The surface that this binder covers is strongly basic. It is built mostly from loops, with a few residues from neighbouring strands and helices, and arginines dominate it. Among them lie a small nonpolar patch of proline and alanine, two acidic residues and a histidine. The target is the phosphotyrosine protein phosphatase I domain-containing protein from Streptomyces, and the binder is a nanobody, a single antibody domain that makes contact through three loops (CDR1, CDR2 and CDR3) and part of its framework. Every structure and every effect on binding described here is computed; none has been measured.

Target sequence: MTAFEVLFVCTGNRHRSPVAERLLAAALPEPDFHVRSAGTEARPAPLDAVTRAIIAELGAEAGDFTARRLRAGHVERADLVLGLERCHRDAAVRLPWCPRRCRR

Starting binder sequence: QVQLVETGGGLVQAGGSLRLSCAASGNNYIIFSMGWYRQAPGKQRELVAAIDDDGDIYYADSVQGRFTISRDNAKNAVYLQMNSLTPEDTAVYFCNAEAQGIDDPSDYDDYWGQGTQVTVSS

Modelled complex:
């Protein structure tokens, strides 16, 4: 049985999409659901203290987090992709085919 | 599944250096980002440094200028050169990697090493 995967997308993956990710993950029963996030222009970075505080105030755990660049693999894995602005949805649907090769 | 194997931890005097290594074992995966977290006693685990497959790098302010992260894409390995160590750098250091299966893109996850102890004595 595979988990239902939700992917939130924003620009930096530093504020809105991590908050959405952590809140929804706290609300959904595991192991049936996985919630992740990515950013169209993200570079590696932790959540800042303000973002962590917001997550905690809303009753979720910030935990270990590194901002991640949106990849075709994120979209392909996801069962539901939620752009937090129209341009984020457009970027998600326009990602090039996942750059993978069969290597066996 | 990807397994992360960490080496290089240990005991060192303040001012000294250590080099941590972490290699992702397991074939047939693409490794997007790799990095190092650390957890000191009584503190939350914090991101120390990270490098993604585009070469973008992050350093925590507390280690900027003293630590250097690098990766070897052929070996799927990440390294952390730690110079000018102080007792405040004492922690368990964890390797982390974001990986996806080449033949199964839905095989995607964040992987963690077991942790390696770094102890800096004064």

Residues are numbered sequentially along each chain as shown, not by an antibody numbering scheme.

In the starting model, the binder meets the basic surface with acids. D53 and D54 in CDR2 form salt bridges with the target's R71 and R69, and D56 pairs with R43. In CDR3, E98 pairs with R68 and hydrogen-bonds to H74, D109 pairs with R36, and D110 pairs with both R36 and R68. Y108 lies among R68, H74 and R77. Y58 packs on the target's P44, A45 and P46, while D52 packs on P44. The framework supplies Y37, R45 and W112 around the target's D64, and L47 against P46 and T66.

Each candidate below edits the parent sequence, which is the best design so far. The parent changes only when a candidate is predicted to be better.

## Candidate 1: Y58→L and D110→Y

Problem. Y58 is in CDR2 and D110 is in CDR3. True or false: making Y58→L and D110→Y together would cost the binder some of its predicted binding to the target.

Solution. True; predicted binding is lost, and by a large margin. In the parent sequence, Y58 packs on the target's P44, A45 and P46, and D110 forms salt bridges with R36 and R68. The model of the candidate finds no reliable placement for the binder, so no new contacts can be read. A likely reason is that leucine lacks tyrosine's ring and tyrosine lacks aspartate's charge, but the pair cannot be separated here. The parent is unchanged.

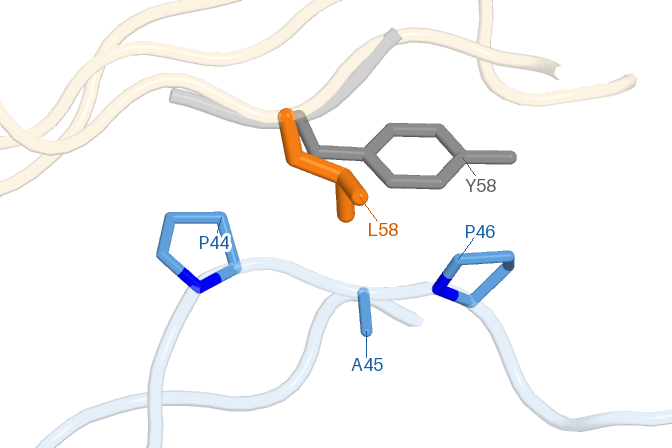
Y58→L beside the target's P44, A45 and P46, with the old side chain in gray, the new one in orange and the target in blue, laid onto the parent's pose. Here and below, any dashes link polar atoms that lie close in one sampled model; the text goes by what most predictions agree on, which may be fewer bonds.

## Candidate 2: N28→W, I30→D, A50→Y and I102→D

Problem. These edits fall in all three loops: N28 and I30 in CDR1, A50 in CDR2, I102 in CDR3. True or false: together they make the binder a weaker predicted binder of the target.

Solution. True, it is predicted to become much weaker. Only A50 is near the target in the parent sequence, lightly touching P44 and T66; the other three have no steady contact. The candidate has no dependable modelled pose. Tyrosine is far larger than alanine, so crowding at position 50 is one possible cause, but the contacts do not settle which edit matters. The parent stays as it was.

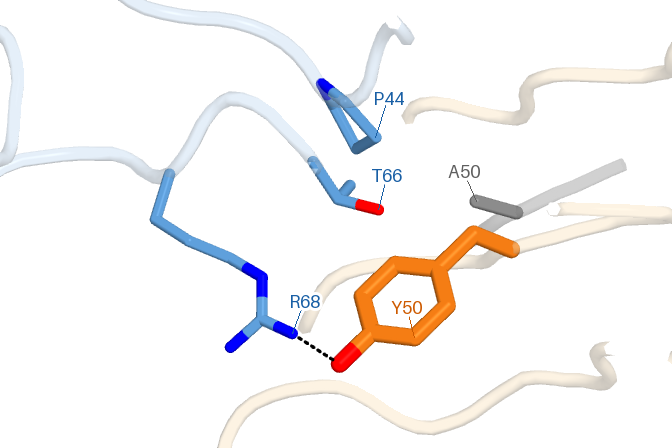
A50→Y beside the target's P44, T66 and R68.

## Candidate 3: E98→T

Problem. E98 is an acidic residue in CDR3. Is predicted binding to the target preserved in the E98→T variant?

Solution. No, it is reduced. In the parent sequence, E98 forms a salt bridge with the target's R68 and a hydrogen bond to H74. T98 makes no lasting contact with the target. Two neighbours also lose contacts: Y108 its hydrogen bond to R68, and D110 its salt bridge with R36. The probable reason is charge, since threonine has none to offer an arginine. E98 remains in the parent.

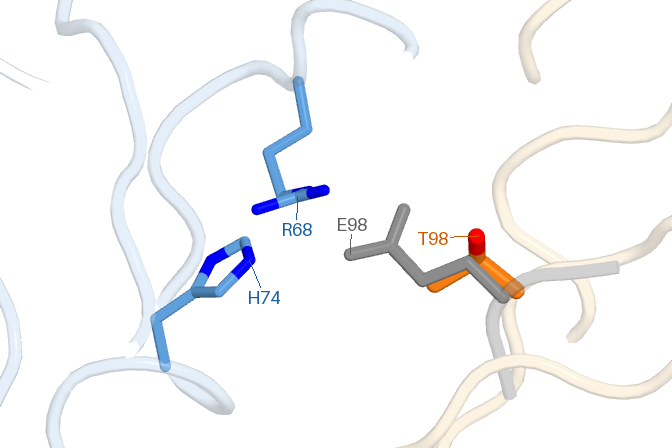
E98→T beside the target's R68 and H74.

## Candidate 4: F32→P and D53→Q

Problem. F32 is in CDR1 and D53 is in CDR2, and both meet the target's R71. True or false: changing them to proline and glutamine would cost the binder some of its predicted binding.

Solution. False; it is predicted to gain binding. P32 still packs on R71, as F32 did. Q53 packs on R71 too, in place of D53's salt bridge. Elsewhere, D52 gains a salt bridge with R71, E98 now packs on R68, and the backbone of Y108 hydrogen-bonds to R36 instead of R77. Y108 also loses its hydrogen bond to R68. Perhaps D52 makes up for the charge given up at position 53, though the two edits cannot be credited separately. Both are carried forward into a new parent sequence.

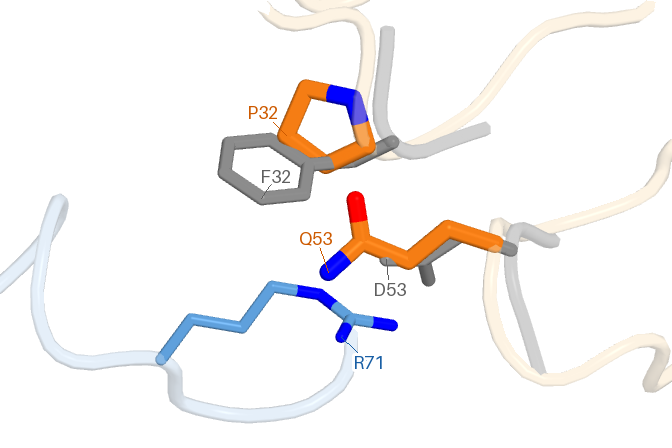
F32→P and D53→Q beside the target's R71.

## Candidate 5: A50→Y, Q53→W, D54→N and Y108→D

Problem. Three of these edits are in CDR2, and Y108→D is in CDR3. True or false: the set makes the binder a weaker predicted binder of the target.

Solution. True, and the predicted drop is large. In the parent sequence, D54 forms salt bridges with the target's R69 and R71. Y108 packs on G73, H74 and R77 and hydrogen-bonds to H74, while its backbone bonds to R36. Q53 packs on R71, and A50 makes only slight contact with P44 and T66. The model gives no trustworthy pose for the candidate. Asparagine's lack of charge at position 54 may contribute, but four edits together leave the cause open. None is kept.

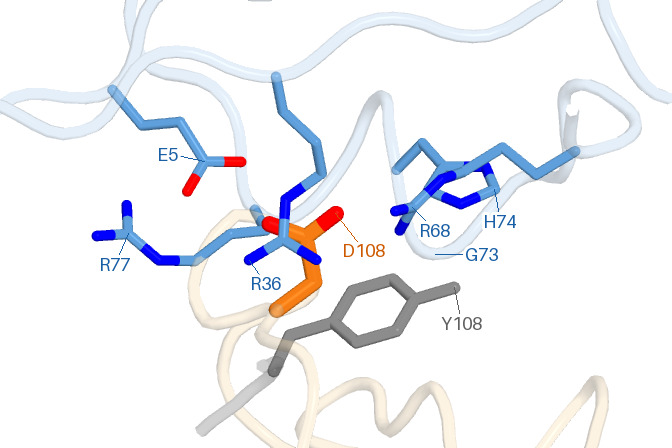
Y108→D beside the target's E5, R36, R68, G73, H74 and R77, laid onto the parent's pose.

## Candidate 6: S106→L

Problem. S106 is in CDR3, where its backbone hydrogen-bonds to the target's R77. Is predicted binding preserved in the S106→L variant?

Solution. Preserved and improved, according to the prediction. The backbone hydrogen bond to R77 survives, and the new side chain packs on R77 as well. The one recorded loss is D56's salt bridge with R69. The gain plausibly comes from size, because leucine offers more nonpolar surface than serine. L106 joins P32 and Q53 in the parent sequence.

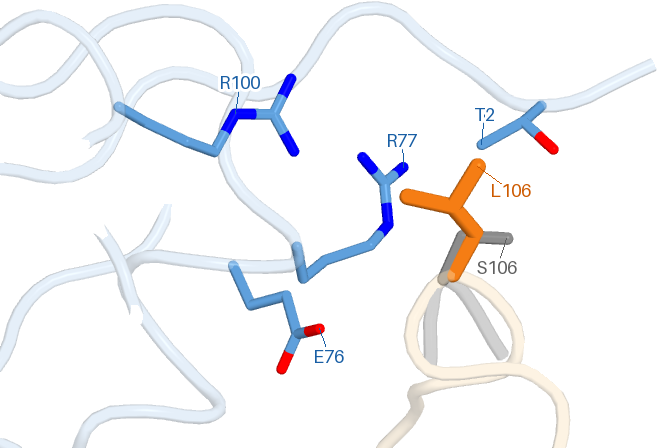
S106→L beside the target's T2, E76, R77 and R100.

## Candidate 7: D52→E

Problem. D52 is in CDR2, and the edit keeps its negative charge while lengthening the side chain. True or false: D52→E would cost the binder some of its predicted binding.

Solution. True; the predicted loss is large. D52 packs on the target's P44 and forms a salt bridge with R71. With E52, the model no longer yields a convincing pose. Since the charge is the same, the extra length is the likely problem: this position seems to need a short acid. D52 stays.

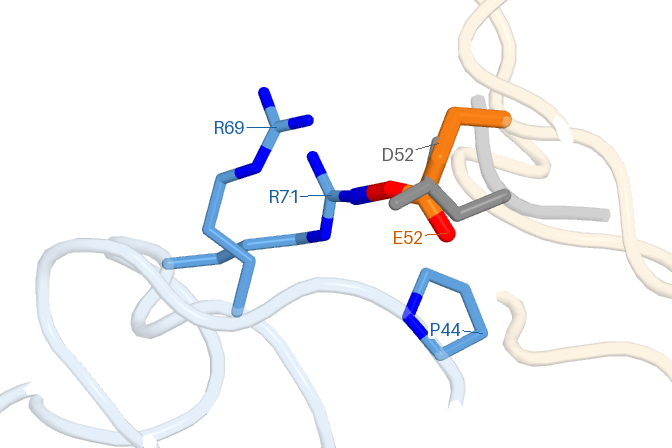
D52→E beside the target's P44, R69 and R71.

## Candidate 8: P32→L, A50→T, D52→V and Q53→Y

Problem. P32 is in CDR1, and the other three positions are in CDR2. True or false: these four edits make a weaker predicted binder.

Solution. True, it is predicted to be far weaker. In the parent sequence, P32 and Q53 pack on the target's R71, D52 packs on P44 and pairs with R71, and A50 just reaches P44 and T66. The candidate's placement on the target cannot be modelled with confidence. Valine has no charge to pair with R71, which may be part of the answer, but the set does not isolate any one edit. The parent is retained.

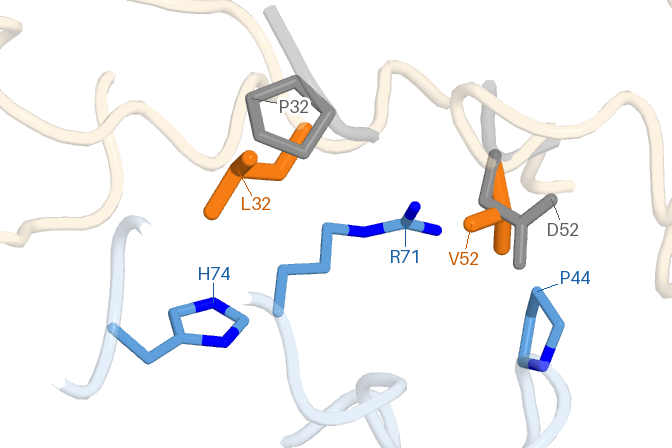
P32→L and D52→V beside the target's P44, R71 and H74, laid onto the parent's pose.

## Candidate 9: Y29→F

Problem. Y29 is in CDR1, and the edit removes only its hydroxyl group. Is predicted binding to the target preserved in the Y29→F variant?

Solution. Yes, essentially preserved. Neither Y29 nor F29 has a steady contact with the target, and no other contact is recorded as changing. The likely explanation is simple: a small change away from the interface has little to disturb. With no predicted gain, the parent sequence keeps Y29.

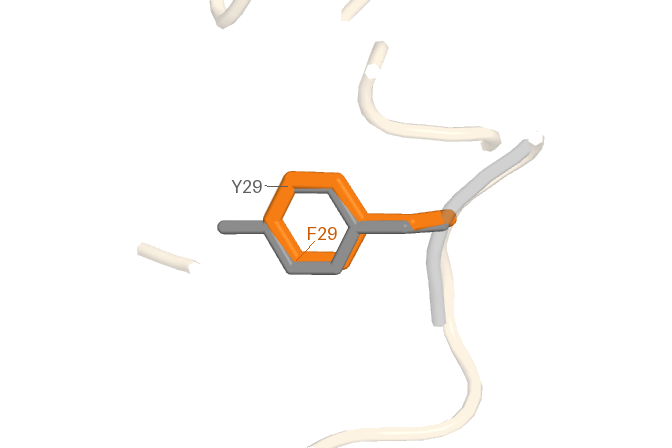
Y29→F, with no target residue close enough to be drawn.

## Candidate 10: Y58→I

Problem. Y58 is the CDR2 residue that rests on the target's nonpolar patch. True or false: Y58→I, made alone, would cost the binder some of its predicted binding.

Solution. True; predicted binding falls sharply. Y58 packs on the target's P44, A45 and P46, and with isoleucine the model cannot place the binder reliably. Isoleucine is nonpolar too, so greasiness alone is evidently not enough in the prediction. The broad aromatic ring is probably what matters. Y58 is kept.

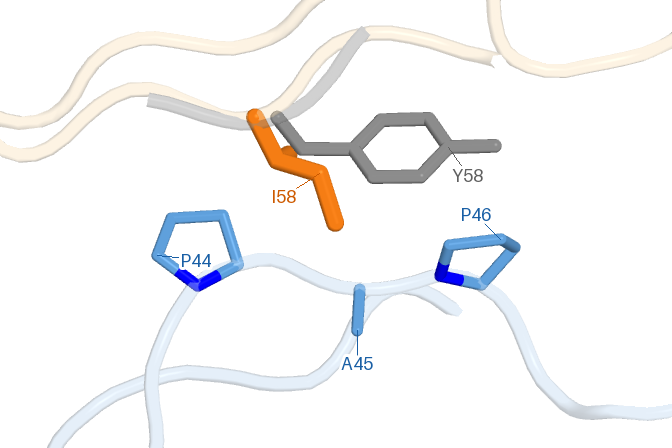
Y58→I beside the target's P44, A45 and P46.

## Candidate 11: Y29→F and D110→W

Problem. Y29→F returns, now joined by D110→W in CDR3. True or false: the pair makes the binder a weaker predicted binder of the target.

Solution. True, it is predicted to become weaker. D110's salt bridges with the target's R36 and R68 disappear, and W110 only grazes T66 and R68. E98 stops packing on R68, and Y108 loses both its packing on R36 and its backbone hydrogen bond there. Y29→F alone changes almost nothing, so D110→W probably accounts for most of the loss, perhaps because tryptophan has no charge for the arginines. Neither edit is kept.

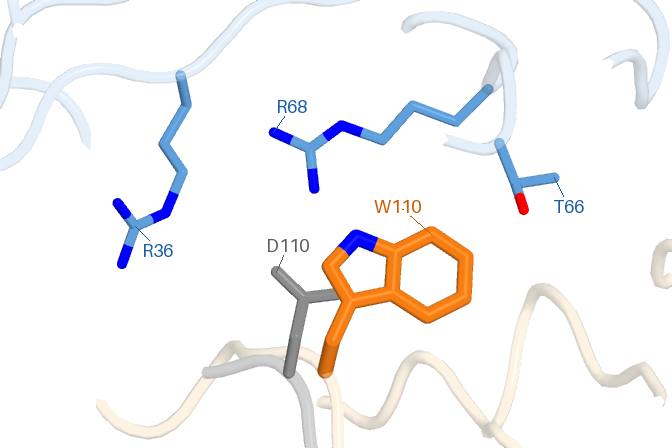
D110→W beside the target's R36, T66 and R68.

## Candidate 12: D56→Y and Y58→I

Problem. Both residues are in CDR2. Is predicted binding preserved when D56→Y accompanies Y58→I?

Solution. No, it is greatly reduced. D56 packs on the target's R43 and forms a salt bridge with it, while Y58 packs on P44, A45 and P46. Once again no firm pose emerges. Y58→I does comparable damage alone, which is probably enough to explain this result, so the effect of D56→Y remains unknown. Both original residues stay.

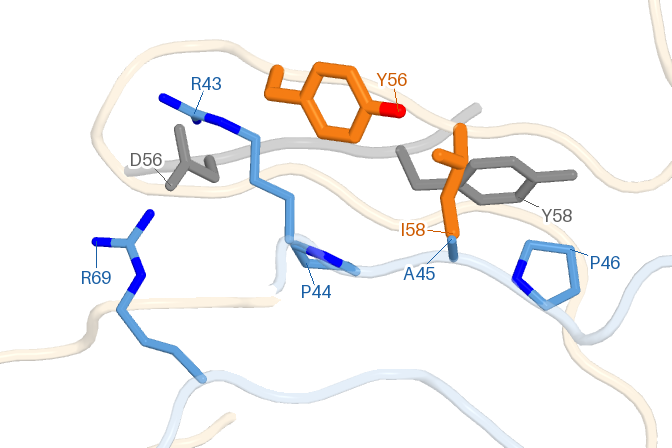
D56→Y and Y58→I beside the target's R43, P44, A45, P46 and R69.

## Candidate 13: Q100→L

Problem. Q100 is a polar residue in CDR3. True or false: Q100→L would cost the binder some of its predicted binding.

Solution. True, predicted binding is lost. The side chain of Q100 hydrogen-bonds to the backbone of the target's G73 and packs on it. L100 packs on G73 and R77, but cannot form that hydrogen bond. There are gains, namely a D56 salt bridge with R69 and a G101 backbone hydrogen bond to R77. Against them, P105 leaves E76, L106 leaves R77, and Y108 loses its hydrogen bond to H74. The missing polar group is the likeliest cause. Q100 remains.

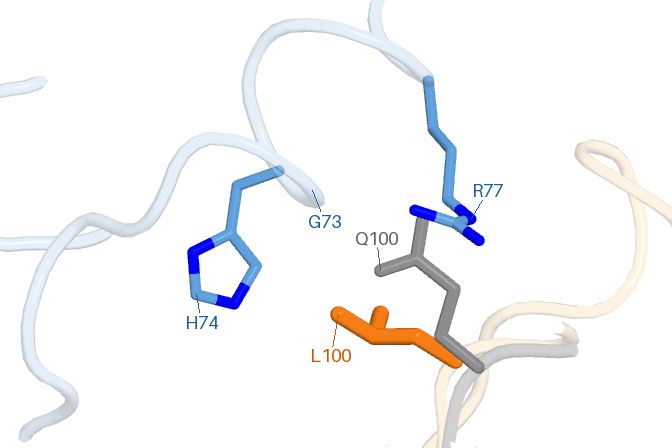
Q100→L beside the target's G73, H74 and R77.

## Candidate 14: P105→H

Problem. P105 is in CDR3, next to L106. True or false: P105→H makes the binder a weaker predicted binder of the target.

Solution. True, it is predicted to be weaker. P105 packs on the target's E76, whereas H105 finds no stable partner. L106 also stops packing on R77. The loss of two packing contacts fits the result, but the contacts do not show why histidine fails to replace proline. P105 is kept.

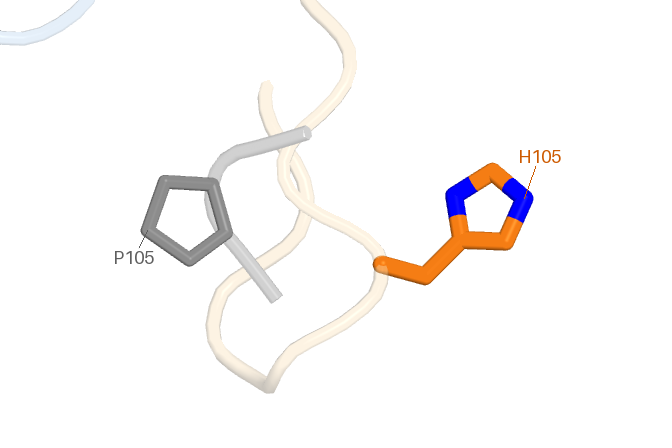
P105→H with the old binder laid onto the new pose, and no target residue close enough to be drawn.

## Candidate 15: Y29→F, P32→L, D104→L and D110→W

Problem. Y29 and P32 are in CDR1, D104 and D110 in CDR3. Is predicted binding preserved in the variant carrying all four edits?

Solution. Preserved and improved, by the prediction. L32 packs on the target's H74, where P32 packed on R71. W110 packs on T66, replacing D110's salt bridges with R36 and R68. Positions 29 and 104 have no steady contact before or after. Nearby, L47 gains A45, P105 moves from E76 to T2, and L106 moves from R77 to E76, while Y108 loses its hydrogen bond to H74. Y29→F with D110→W is predicted to be worse without the other two, so the gain probably depends on P32→L, D104→L or the combination. All four are carried forward.

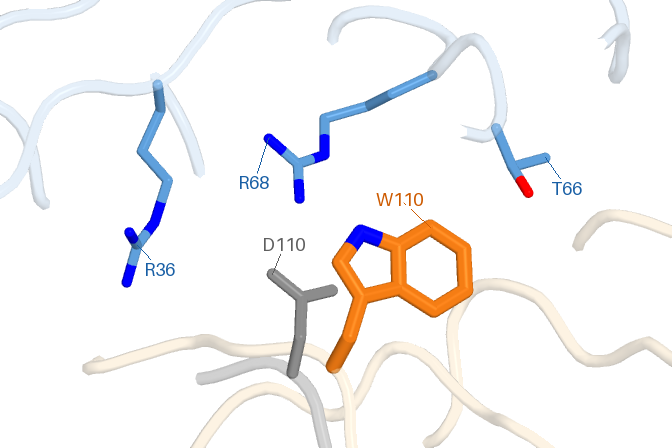
D110→W beside the target's R36, T66 and R68.

## Candidate 16: D52→W

Problem. The small acid at position 52 in CDR2 becomes a large aromatic residue. True or false: D52→W would cost the new parent sequence some of its predicted binding.

Solution. True, and the predicted cost is large. D52 still packs on the target's P44 and pairs with R71. The model with W52 offers no pose to rely on. Tryptophan is both much bulkier and uncharged, and either difference could be responsible. D52 stays.

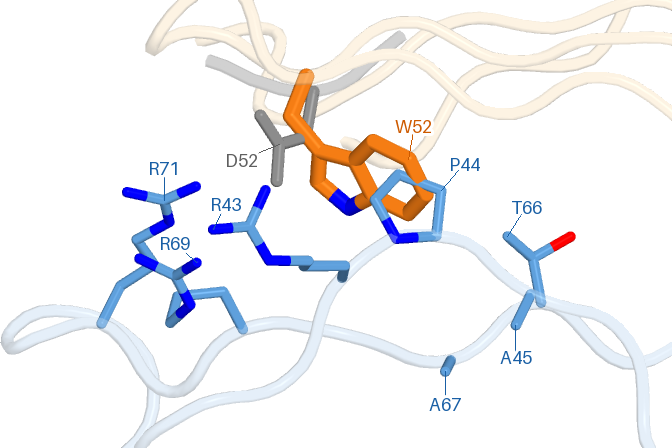
D52→W beside the target's R43, P44, A45, T66, A67, R69 and R71, laid onto the parent's pose.

## Candidate 17: Y58→I and L106→W

Problem. Y58→I in CDR2 is tried on the new parent, together with L106→W in CDR3. True or false: the pair makes a weaker predicted binder.

Solution. True, it becomes far weaker in the prediction. Y58 packs on the target's P44, A45 and P46, and L106 packs on E76. The candidate's pose is too uncertain to interpret. Losing the ring at position 58 is a sufficient explanation, given the earlier result for Y58→I alone, so nothing can be concluded about L106→W. The parent is unchanged.

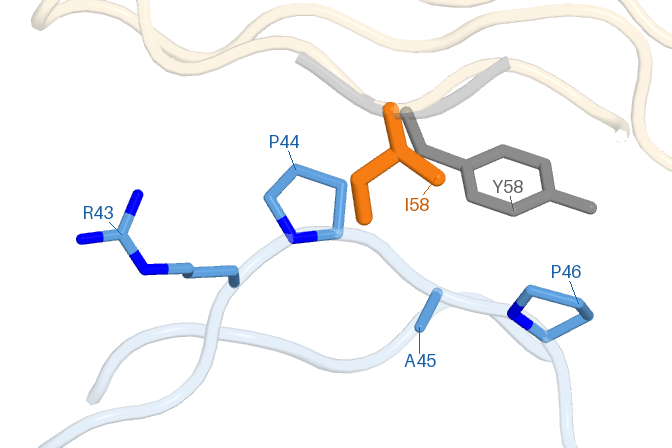
Y58→I beside the target's R43, P44, A45 and P46, laid onto the parent's pose.

## Candidate 18: D52→N and D54→G

Problem. Two CDR2 aspartates are replaced by uncharged residues. Is predicted binding to the target preserved in this variant?

Solution. No, it is reduced severely. In the parent sequence, D52 packs on the target's P44 and pairs with R71, and D54 forms salt bridges with R69 and R71. The candidate lacks a pose that can be trusted. Asparagine is close to aspartate in size, so the loss of negative charge opposite the arginines is the likely trouble, though the two edits are not separated. Both aspartates stay.

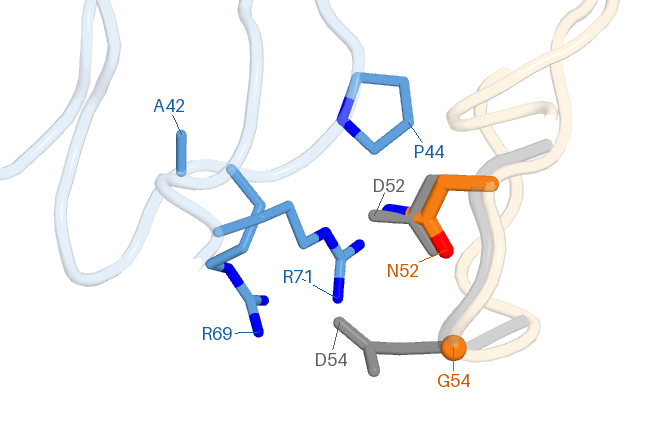
D52→N and D54→G beside the target's A42, P44, R69 and R71, laid onto the parent's pose.

## Candidate 19: D54→W and Y108→K

Problem. D54 is in CDR2 and Y108 in CDR3. True or false: D54→W with Y108→K would cost the binder some of its predicted binding.

Solution. True; the predicted loss is large. W54 packs on the target's R69 and R71 but forfeits D54's salt bridges with them. Y108 packs on E5, R36, R68, H74 and R77 and hydrogen-bonds to E5, while K108 merely brushes R36. L32 shifts from H74 to R71, Q53 gains a hydrogen bond to R71, and D107 packs on H34. D52 loses its salt bridge with R71, and E98 its packing on R68. Lysine adds positive charge to an already basic region, a plausible source of repulsion, but the edits are not tested apart. Neither is kept.

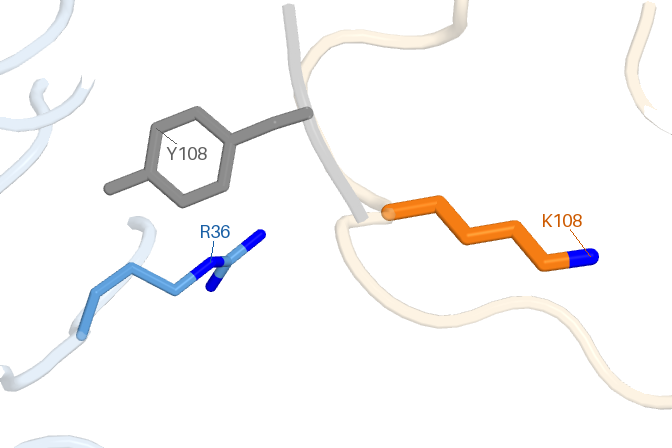
Y108→K beside the target's R36, with the old binder laid onto the new pose.

## The final sequence

The best design is candidate 15. Relative to the starting binder it carries Y29→F, F32→L, D53→Q, D104→L, S106→L and D110→W, and its predicted binding is far better.

Final binder sequence: QVQLVETGGGLVQAGGSLRLSCAASGNNFIILSMGWYRQAPGKQRELVAAIDQDGDIYYADSVQGRFTISRDNAKNAVYLQMNSLTPEDTAVYFCNAEAQGIDLPLDYDWYWGQGTQVTVSS

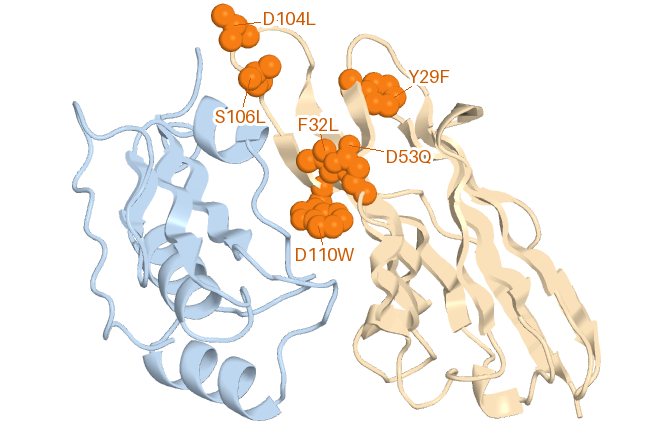
The whole final complex, with the target in pale blue, the binder in pale orange and the side chains that differ from the start as orange spheres.

## What this target wants from a binder

The predictions favor acids placed precisely against the arginines. Position 52 wants aspartate itself: glutamate and tryptophan each fail alone, and valine and asparagine fail within sets. Aspartate also looks best at 54, although its replacements were only tried alongside other edits. Glutamate at 98 serves R68 and H74, and threonine there is predicted to be worse.

Position 58 calls for tyrosine on the patch of P44, A45 and P46; isoleucine fails alone, and leucine fails in a pair. Position 100 favors a side chain that can hydrogen-bond to the backbone of G73, as glutamine does. Tyrosine at 108 suits its mixed surroundings, with aspartate and lysine appearing only in failed sets. Proline is preferred to histidine at 105, and leucine to serine at 106.

Not every acid is essential. Position 53 accepts glutamine in a successful pair, and position 110 accepts tryptophan in one set but not in another, so its value depends on context. The framework contacts around D64 were never tested. Above all, the predictions advise against removing the ring at 58, altering the aspartate at 52, or bringing positive charge toward the arginines.